# Side-chain recognition between a minibinder and a DUF3168 protein

The target was a DUF3168 domain-containing protein from *Rhodoplanes roseus*.

Target sequence: MAAKSRSRSRKRSNRPMSDGLAVQLQTAVVARLRAAPAVVALCPADQIVDRSSRPETDVLVVVGEDQIVREDVTLADNYMHAFITLHLWHKAEDLRLVKNLADAVRSALRSGVTIGGGEVSQWRFQGSRFLRDPGGEYAHAVVTFESLIAEAVS

Starting minibinder sequence: FDFDFPFDLDGTVEELERRLNEYEAAYPEVEEETADEDLSEEEKQEIYLEWVEALNNAQIALILARRRQ

All structures and effects on binding described here were computed predictions, and none was measured.

## The target's strands and the Pro134 loop

In the first trial, the binder with F7Y+N56H was predicted to rank alongside the starting design, which remained the incumbent, or best design so far. Binder Phe7, in a loop, had packed against target Gln67 and Val69, whereas tyrosine made no steady contact. On the binder's second helix, His56 kept the hydrogen bond that asparagine had made to target Thr85 and added packing against Thr85 and Thr144. The loss and the gain may have offset each other.

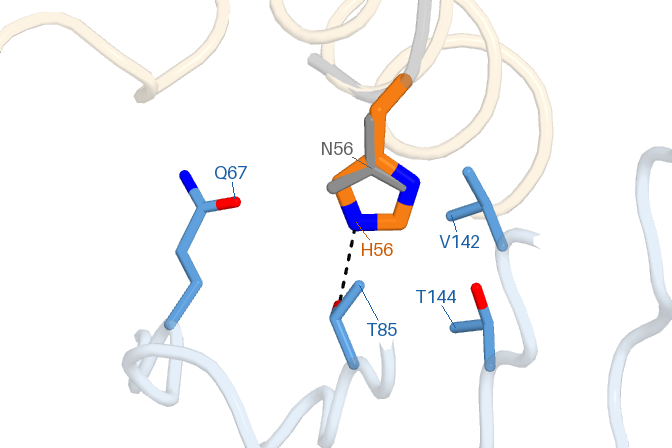
N56H beside target Gln67, Thr85, Val142 and Thr144, with the old side chain in gray, the new one in orange and target residues in blue. Only one of the repeated predictions is pictured each time, with dashes for its possible hydrogen bonds; the discussion ignores those that don't recur across predictions.

The predicted effect of Y48H+V52S on affinity was severely detrimental. Binder Tyr48, on the second helix, had packed against target Trp89, Leu131, Asp133, Pro134 and His140 and had hydrogen-bonded to His140. Binder Val52, a turn further along, had also rested on His140. The variant could not be placed on the target with confidence, so its contacts were unknown. A shorter ring and a small hydroxyl side chain would presumably have left this patch poorly filled.

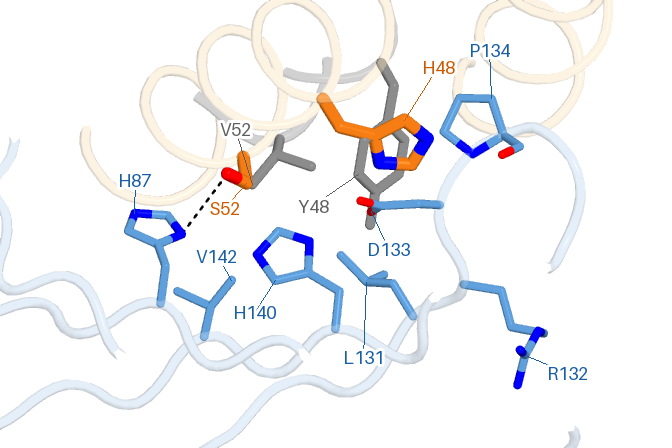
Y48H+V52S with target His87, Leu131, Asp133, Pro134 and His140.

Had the binder acquired Q45G+Y48N, the complex was expected to be far less stable. Binder Gln45 had only grazed target Pro55, Trp89 and Asp133, but glycine tends to weaken a helix, and asparagine lacked the reach and aromatic surface of Tyr48. Again no reliable arrangement of the complex emerged, and either mutation could have contributed.

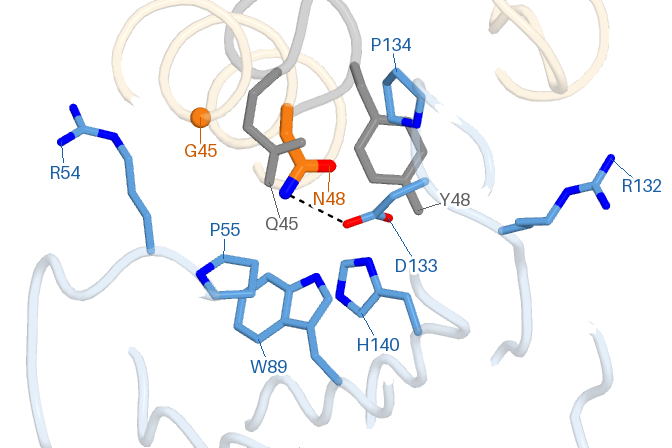
Q45G+Y48N with target Pro55, Trp89, Asp133, Pro134 and His140.

With F7P+V52F in place, predicted binding fell sharply. The binder lost the ring that had lain on target Gln67 and Val69, and gained one where its compact Val52 had met target His140. Crowding at position 52 or a proline-constrained loop could have been responsible, but the modelled complex was too uncertain to tell.

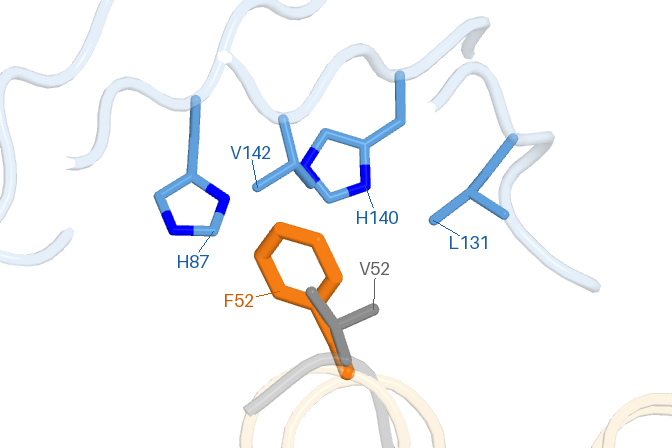
V52F, laid onto the earlier design's pose, with target His87, Leu131, His140 and Val142.

The binder carrying T34F+W51I likely ranked below the incumbent. Thr34, on the binder's first helix, had packed against target Pro134, and Trp51, on its second, against target Leu131. Neither replacement held a steady contact, although binder Lys44 now met Pro134 and binder Tyr48 met target Arg132. Isoleucine was probably too short to stand in for the indole ring, and the added bulk at position 34 found no partner. The starting design stayed the incumbent.

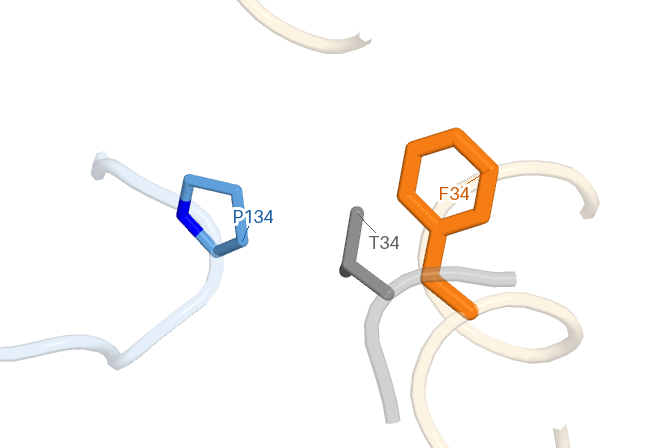
T34F near target Pro134.

## The rim around the target's Arg54 and Trp89

The computed effect of E15Q+Q45H on affinity was beneficial, and the variant became the incumbent. Binder position 15 had no steady contact with the target before or after. At position 45, where glutamine had made only glancing contacts, histidine packed against target Arg54, Pro55 and Trp89, while binder Leu55 lost its packing on target Arg129. A flat imidazole ring suits the broad faces of arginine and tryptophan, which made His45 a plausible source of the gain, though it was not tested alone.

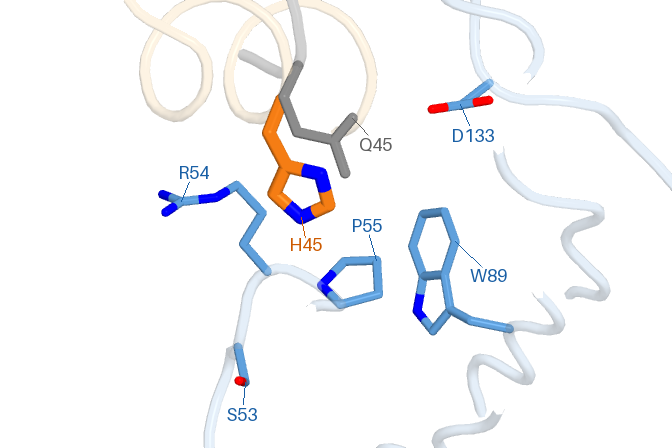
Q45H with target Ser53, Arg54, Pro55, Trp89 and Asp133.

With E31L+H45S added, the modelled complex was about as stable as before, and the incumbent stood. Leu31, on the binder's first helix, packed against target Pro134 as glutamate had. Ser45 kept contact with target Arg54 but gave up Pro55 and Trp89. Elsewhere, binder Tyr27 gained packing on target Leu131 and binder Leu55 returned to Arg129. These contacts may have compensated, and a ring at position 45 was evidently dispensable in this combination.

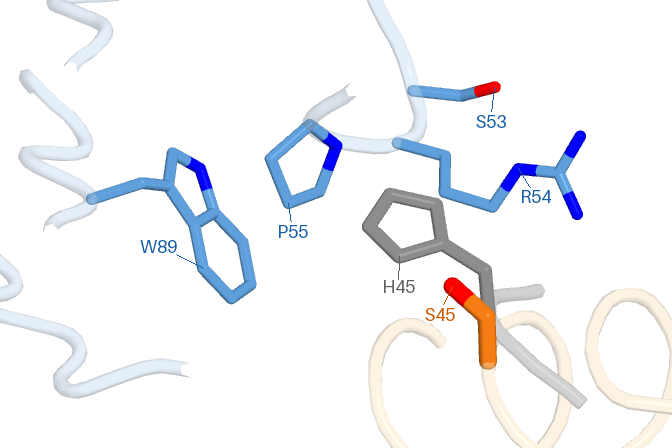
H45S with target Ser53, Arg54, Pro55 and Trp89.

With E41L in place, predicted binding stayed level, and the mutation was not kept. Binder Glu41, early in the second helix, had packed against target Arg54, which leucine only brushed. Losing both the negative charge and the closer contact had no clear cost, suggesting that this position contributed little.

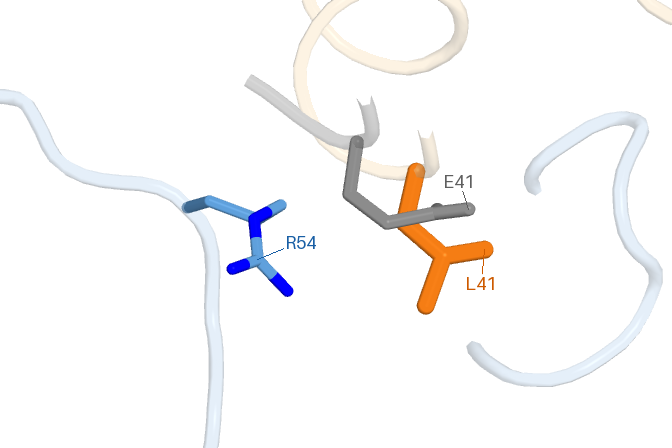
E41L beside target Arg54.

The E31Q+L49M variant was predicted to rank above the incumbent and replaced it. Binder Gln31 made only a slight contact with target Pro134, where glutamate had packed. Binder Leu49 had rested on target Trp89, and methionine reached His87 as well. Its flexible, unbranched chain and polarizable sulfur are well suited to aromatic neighbors, offering a reasonable explanation, although the two mutations were never separated.

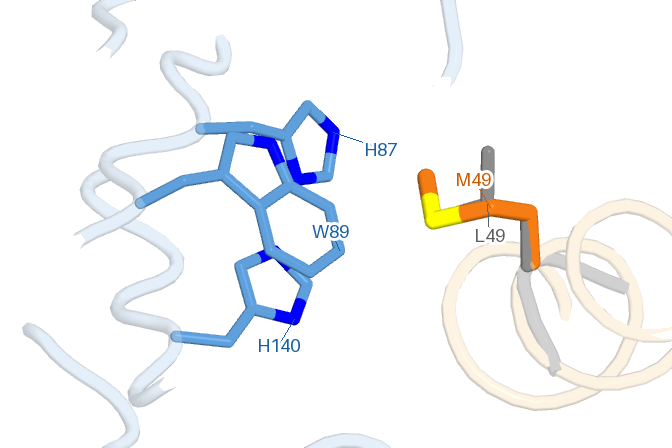
L49M with target His87, Trp89 and His140.

## Charged and polar positions around the interface

The expected effect of V30K on affinity was detrimental. Binder Val30, on the first helix, had scarcely reached target Pro134, and lysine made no steady contact. The larger changes were nearby: binder Tyr27 lost its hydrogen bond to the backbone of target Arg132, and binder Thr34 came away from Pro134. Binder Tyr48 gained packing on target Leu131 and Arg132, apparently too little to compensate. Valine may have helped seat the first helix despite making so little contact itself.

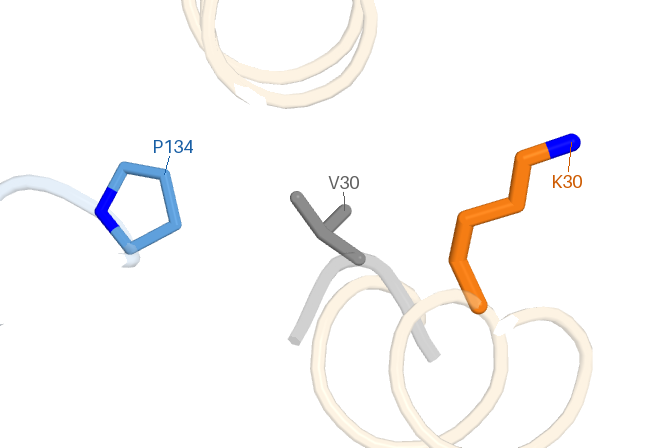
V30K near target Pro134.

Had the binder taken on N56F+R67F, the complex was predicted to be less stable. Binder Asn56 had hydrogen-bonded to target Thr85 and Thr144, whereas phenylalanine could only pack against them and Gln67. Near the binder's C terminus, Arg67 had formed a salt bridge with target Glu146 and a hydrogen bond to His81, despite lying close to the positive Arg124. Phe67 instead packed on target Glu71 and His81. Binder Glu24, Tyr27 and Lys44 also gained packing, but the added surface probably could not repay the lost polar bonds.

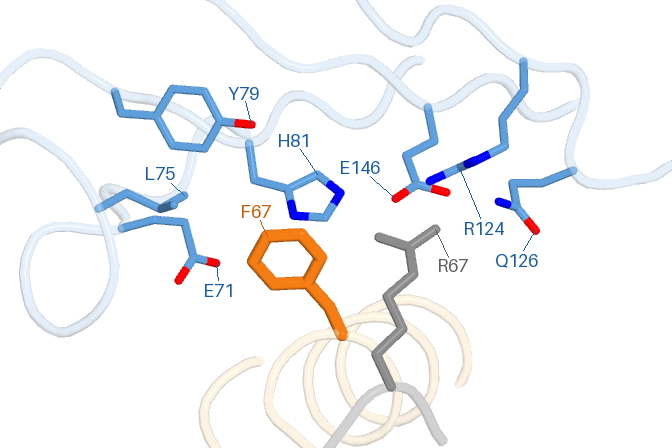
R67F with target Glu71, His81, Arg124 and Glu146.

With E24A+E41K in place, computed binding held steady. Alanine removed the salt bridge between Glu24, on the binder's first helix, and target Arg129. Binder Lys41 still packed against target Arg54, although it brought like charges together. Both changes looked unfavorable on paper, but water and ions can screen charges at the edge of an interface, which may explain the tolerance.

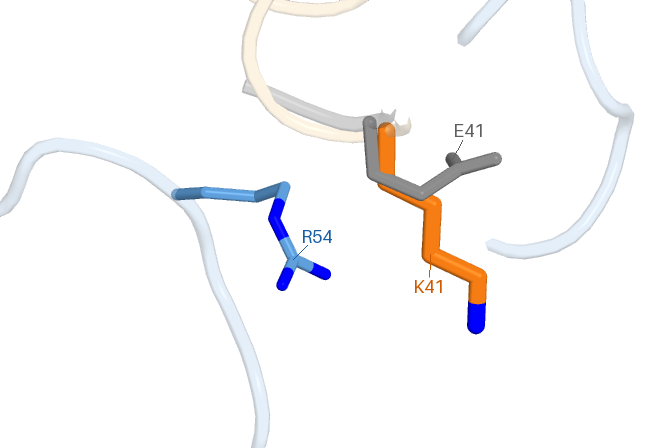
E41K beside target Arg54.

The binder with E42D likely ranked alongside the incumbent. The shorter aspartate kept the salt bridge that binder Glu42 had made with target Arg54 and no longer sat close to the negative Glu56 of the target. Farther away, binder Ile63 lost its packing on target Phe83. Either acid appeared adequate at position 42, and the incumbent was still the design that had gained E31Q+L49M.

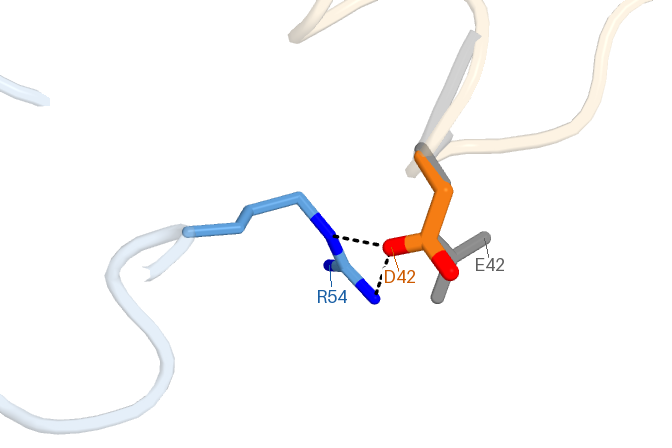
E42D beside target Arg54.

## Along the binder's second helix

The predicted effect of Y48N+V52I on affinity was detrimental. Binder Asn48 hydrogen-bonded to target Asp133 and packed on Pro134, but lacked tyrosine's contacts with Trp89 and His140. Binder Ile52 packed against target Leu131 and Val142, where valine had met His140. Binder Trp51 lost Leu131 as Tyr27 gained it, and the hydrogen bond to the backbone of target Arg132 passed from binder Tyr27 to Gln31. The drop was smaller than with Q45G+Y48N, but again suggested that a small amide could not replace the ring.

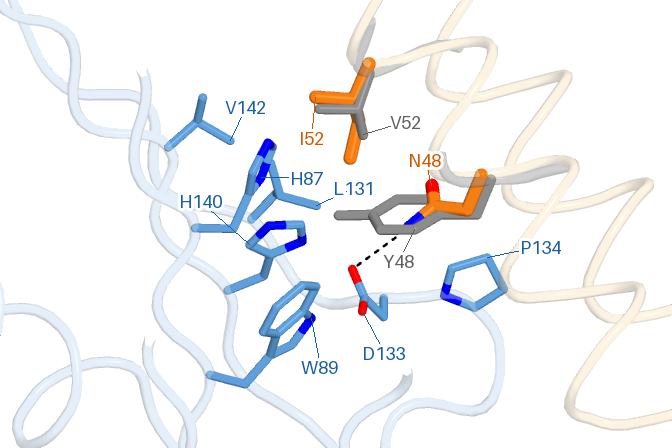
Y48N+V52I with target Trp89, Leu131, Asp133, Pro134, His140 and Val142.

With E42D+R67K, the complex was expected to be as stable as before, and neither mutation was carried forward. Binder Asp42 again paired with target Arg54. Binder Lys67 kept the salt bridge to target Glu146, exchanged a hydrogen bond to His81 for packing, and was no longer close to Arg124. Binder Asn56 lost its bond to target Thr144. Set beside the trial containing R67F, this suggested that positive charge at position 67 mattered more than the particular side chain supplying it.

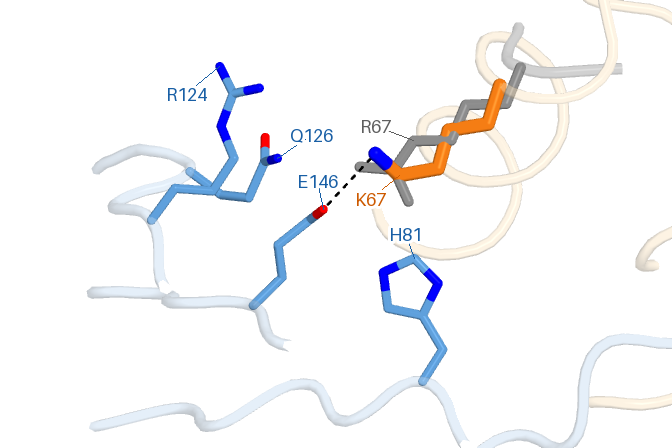
R67K with target His81, Arg124, Gln126 and Glu146.

With I63N in place, predicted binding rose, and this variant became the incumbent. Binder Ile63 had packed against target Phe83 and Gln126. Asparagine gave up Phe83 but stayed against Gln126 and formed a hydrogen bond with it. Binder Phe7 now packed on Phe83, and binder Asn56 on target Val142. As the only mutation, I63N could take the credit. It probably gave the glutamine a polar partner while other binder residues covered the aromatic ring.

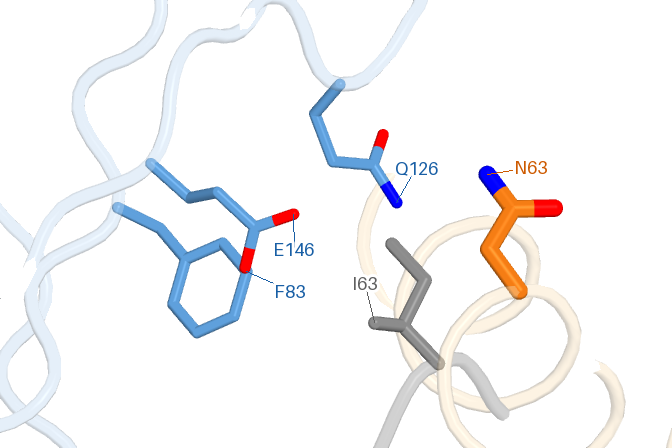
I63N with target Phe83, Gln126 and Glu146.

The V52I+N63I variant likely ranked below the new incumbent. Restoring isoleucine at binder position 63 recovered packing on target Phe83 but removed the hydrogen bond to Gln126. Binder Ile52 added target Val142 to valine's contacts with Leu131 and His140. Binder Phe7 left Phe83, and binder Asn56 lost Val142 and its bond to target Thr144, while binder Tyr27, Lys44 and Ile60 gained packing. Reversing I63N could have explained the decline by itself, so the effect of Ile52 remained uncertain.

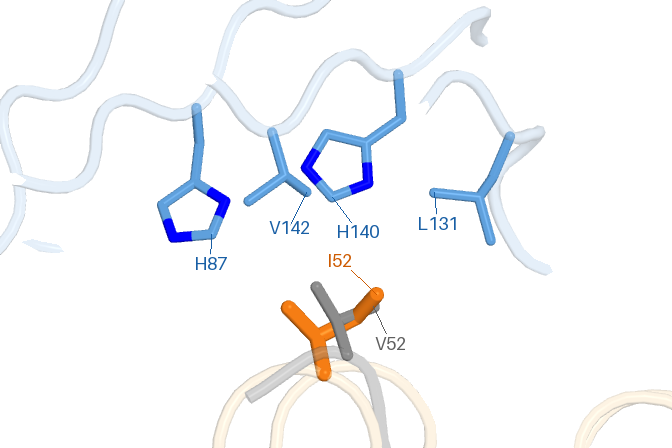
V52I with target His87, Leu131, His140 and Val142.

No effect on affinity was expected from Y27K+E42D, and the incumbent was retained. Binder Tyr27 had hydrogen-bonded to the backbone of target Arg132, whereas lysine made no steady contact. Binder Asp42 preserved the salt bridge to target Arg54. Since E42D alone had been neutral, the tyrosine's bond seemed expendable, and its loss was unlikely to be the whole explanation for the predicted cost of V30K.

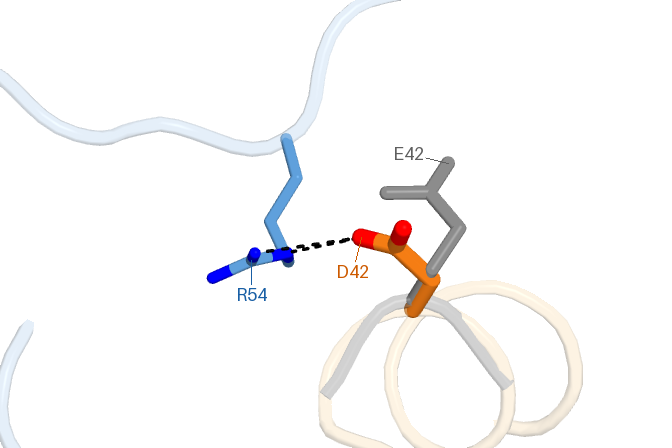
E42D with target Arg54.

Had the binder acquired Y48Q+N57Y, the modelled complex would have been less stable. Binder Gln48 hydrogen-bonded to target Asp133 and packed on Asp133 and Pro134, but, like asparagine before it, missed Trp89 and His140. Binder Asn57 had hydrogen-bonded to target Gln67, while tyrosine there found no steady partner, and binder Phe7 lost target Phe83. Either mutation could have been costly, though the result matched those of the other Tyr48 replacements in direction.

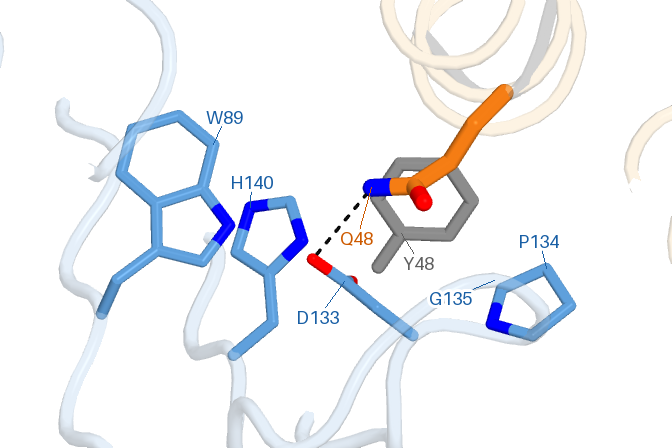
Y48Q, with the old binder laid onto the new pose, beside target Trp89, Asp133, Pro134 and His140.

## The assembled interface

The best design overall carried E15Q+E31Q+Q45H+L49M+I63N. It was predicted to bind far better than the starting design, and its interface was modelled with confidence.

Final minibinder sequence: FDFDFPFDLDGTVEQLERRLNEYEAAYPEVQEETADEDLSEEEKHEIYMEWVEALNNAQIALNLARRRQ

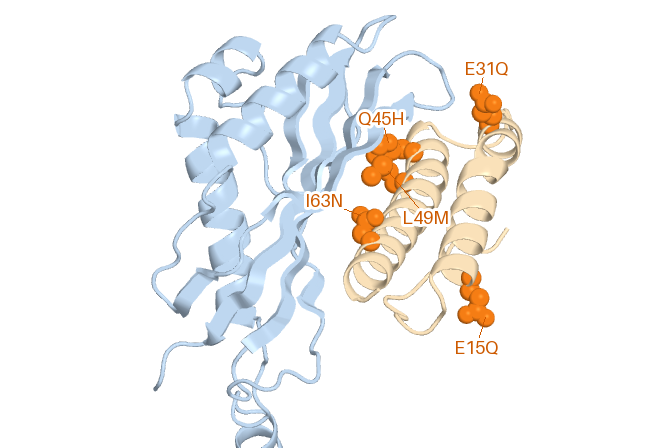
The whole final complex, with the target in pale blue, the binder in pale orange and the side chains that differ from the start as orange spheres.

The predictions favored a binder whose second helix laid hydrophobic side chains and well-placed polar groups across the target's strands. The most consistent preference was for tyrosine at binder position 48, spanning target Trp89, the Asp133–Pro134 loop and His140. Every variant with a smaller polar residue there fared worse, although each carried a second mutation. Around it, the favored design kept compact Val52 on target Leu131 and His140, Trp51 on Leu131, and flexible Met49 on His87 and Trp89. Binder His45 met target Arg54 and Trp89, though serine was tolerated alongside E31L. Binder Phe7, Ile60 and Leu64 covered target Phe83.

Polar target residues were best served, in these predictions, by polar partners. The clearest case was binder Asn63 with target Gln126. Binder Asn56 paired with target Thr85 and Thr144, Asn57 with Gln67, and Gln59 with Arg129, while either arginine or lysine at binder position 67 paired with target Glu146. Binder positions 24, 27 and 41 were more permissive, and position 42 accepted either acid.

The changes to avoid, on the computed evidence, were lysine at binder position 30 and a return to isoleucine at 63. With less certainty, because they came in pairs, the predictions also disfavored shrinking Tyr48 or Trp51, placing serine or phenylalanine at 52, and trading the polar bonds at 56, 57 and 67 for phenylalanine or tyrosine.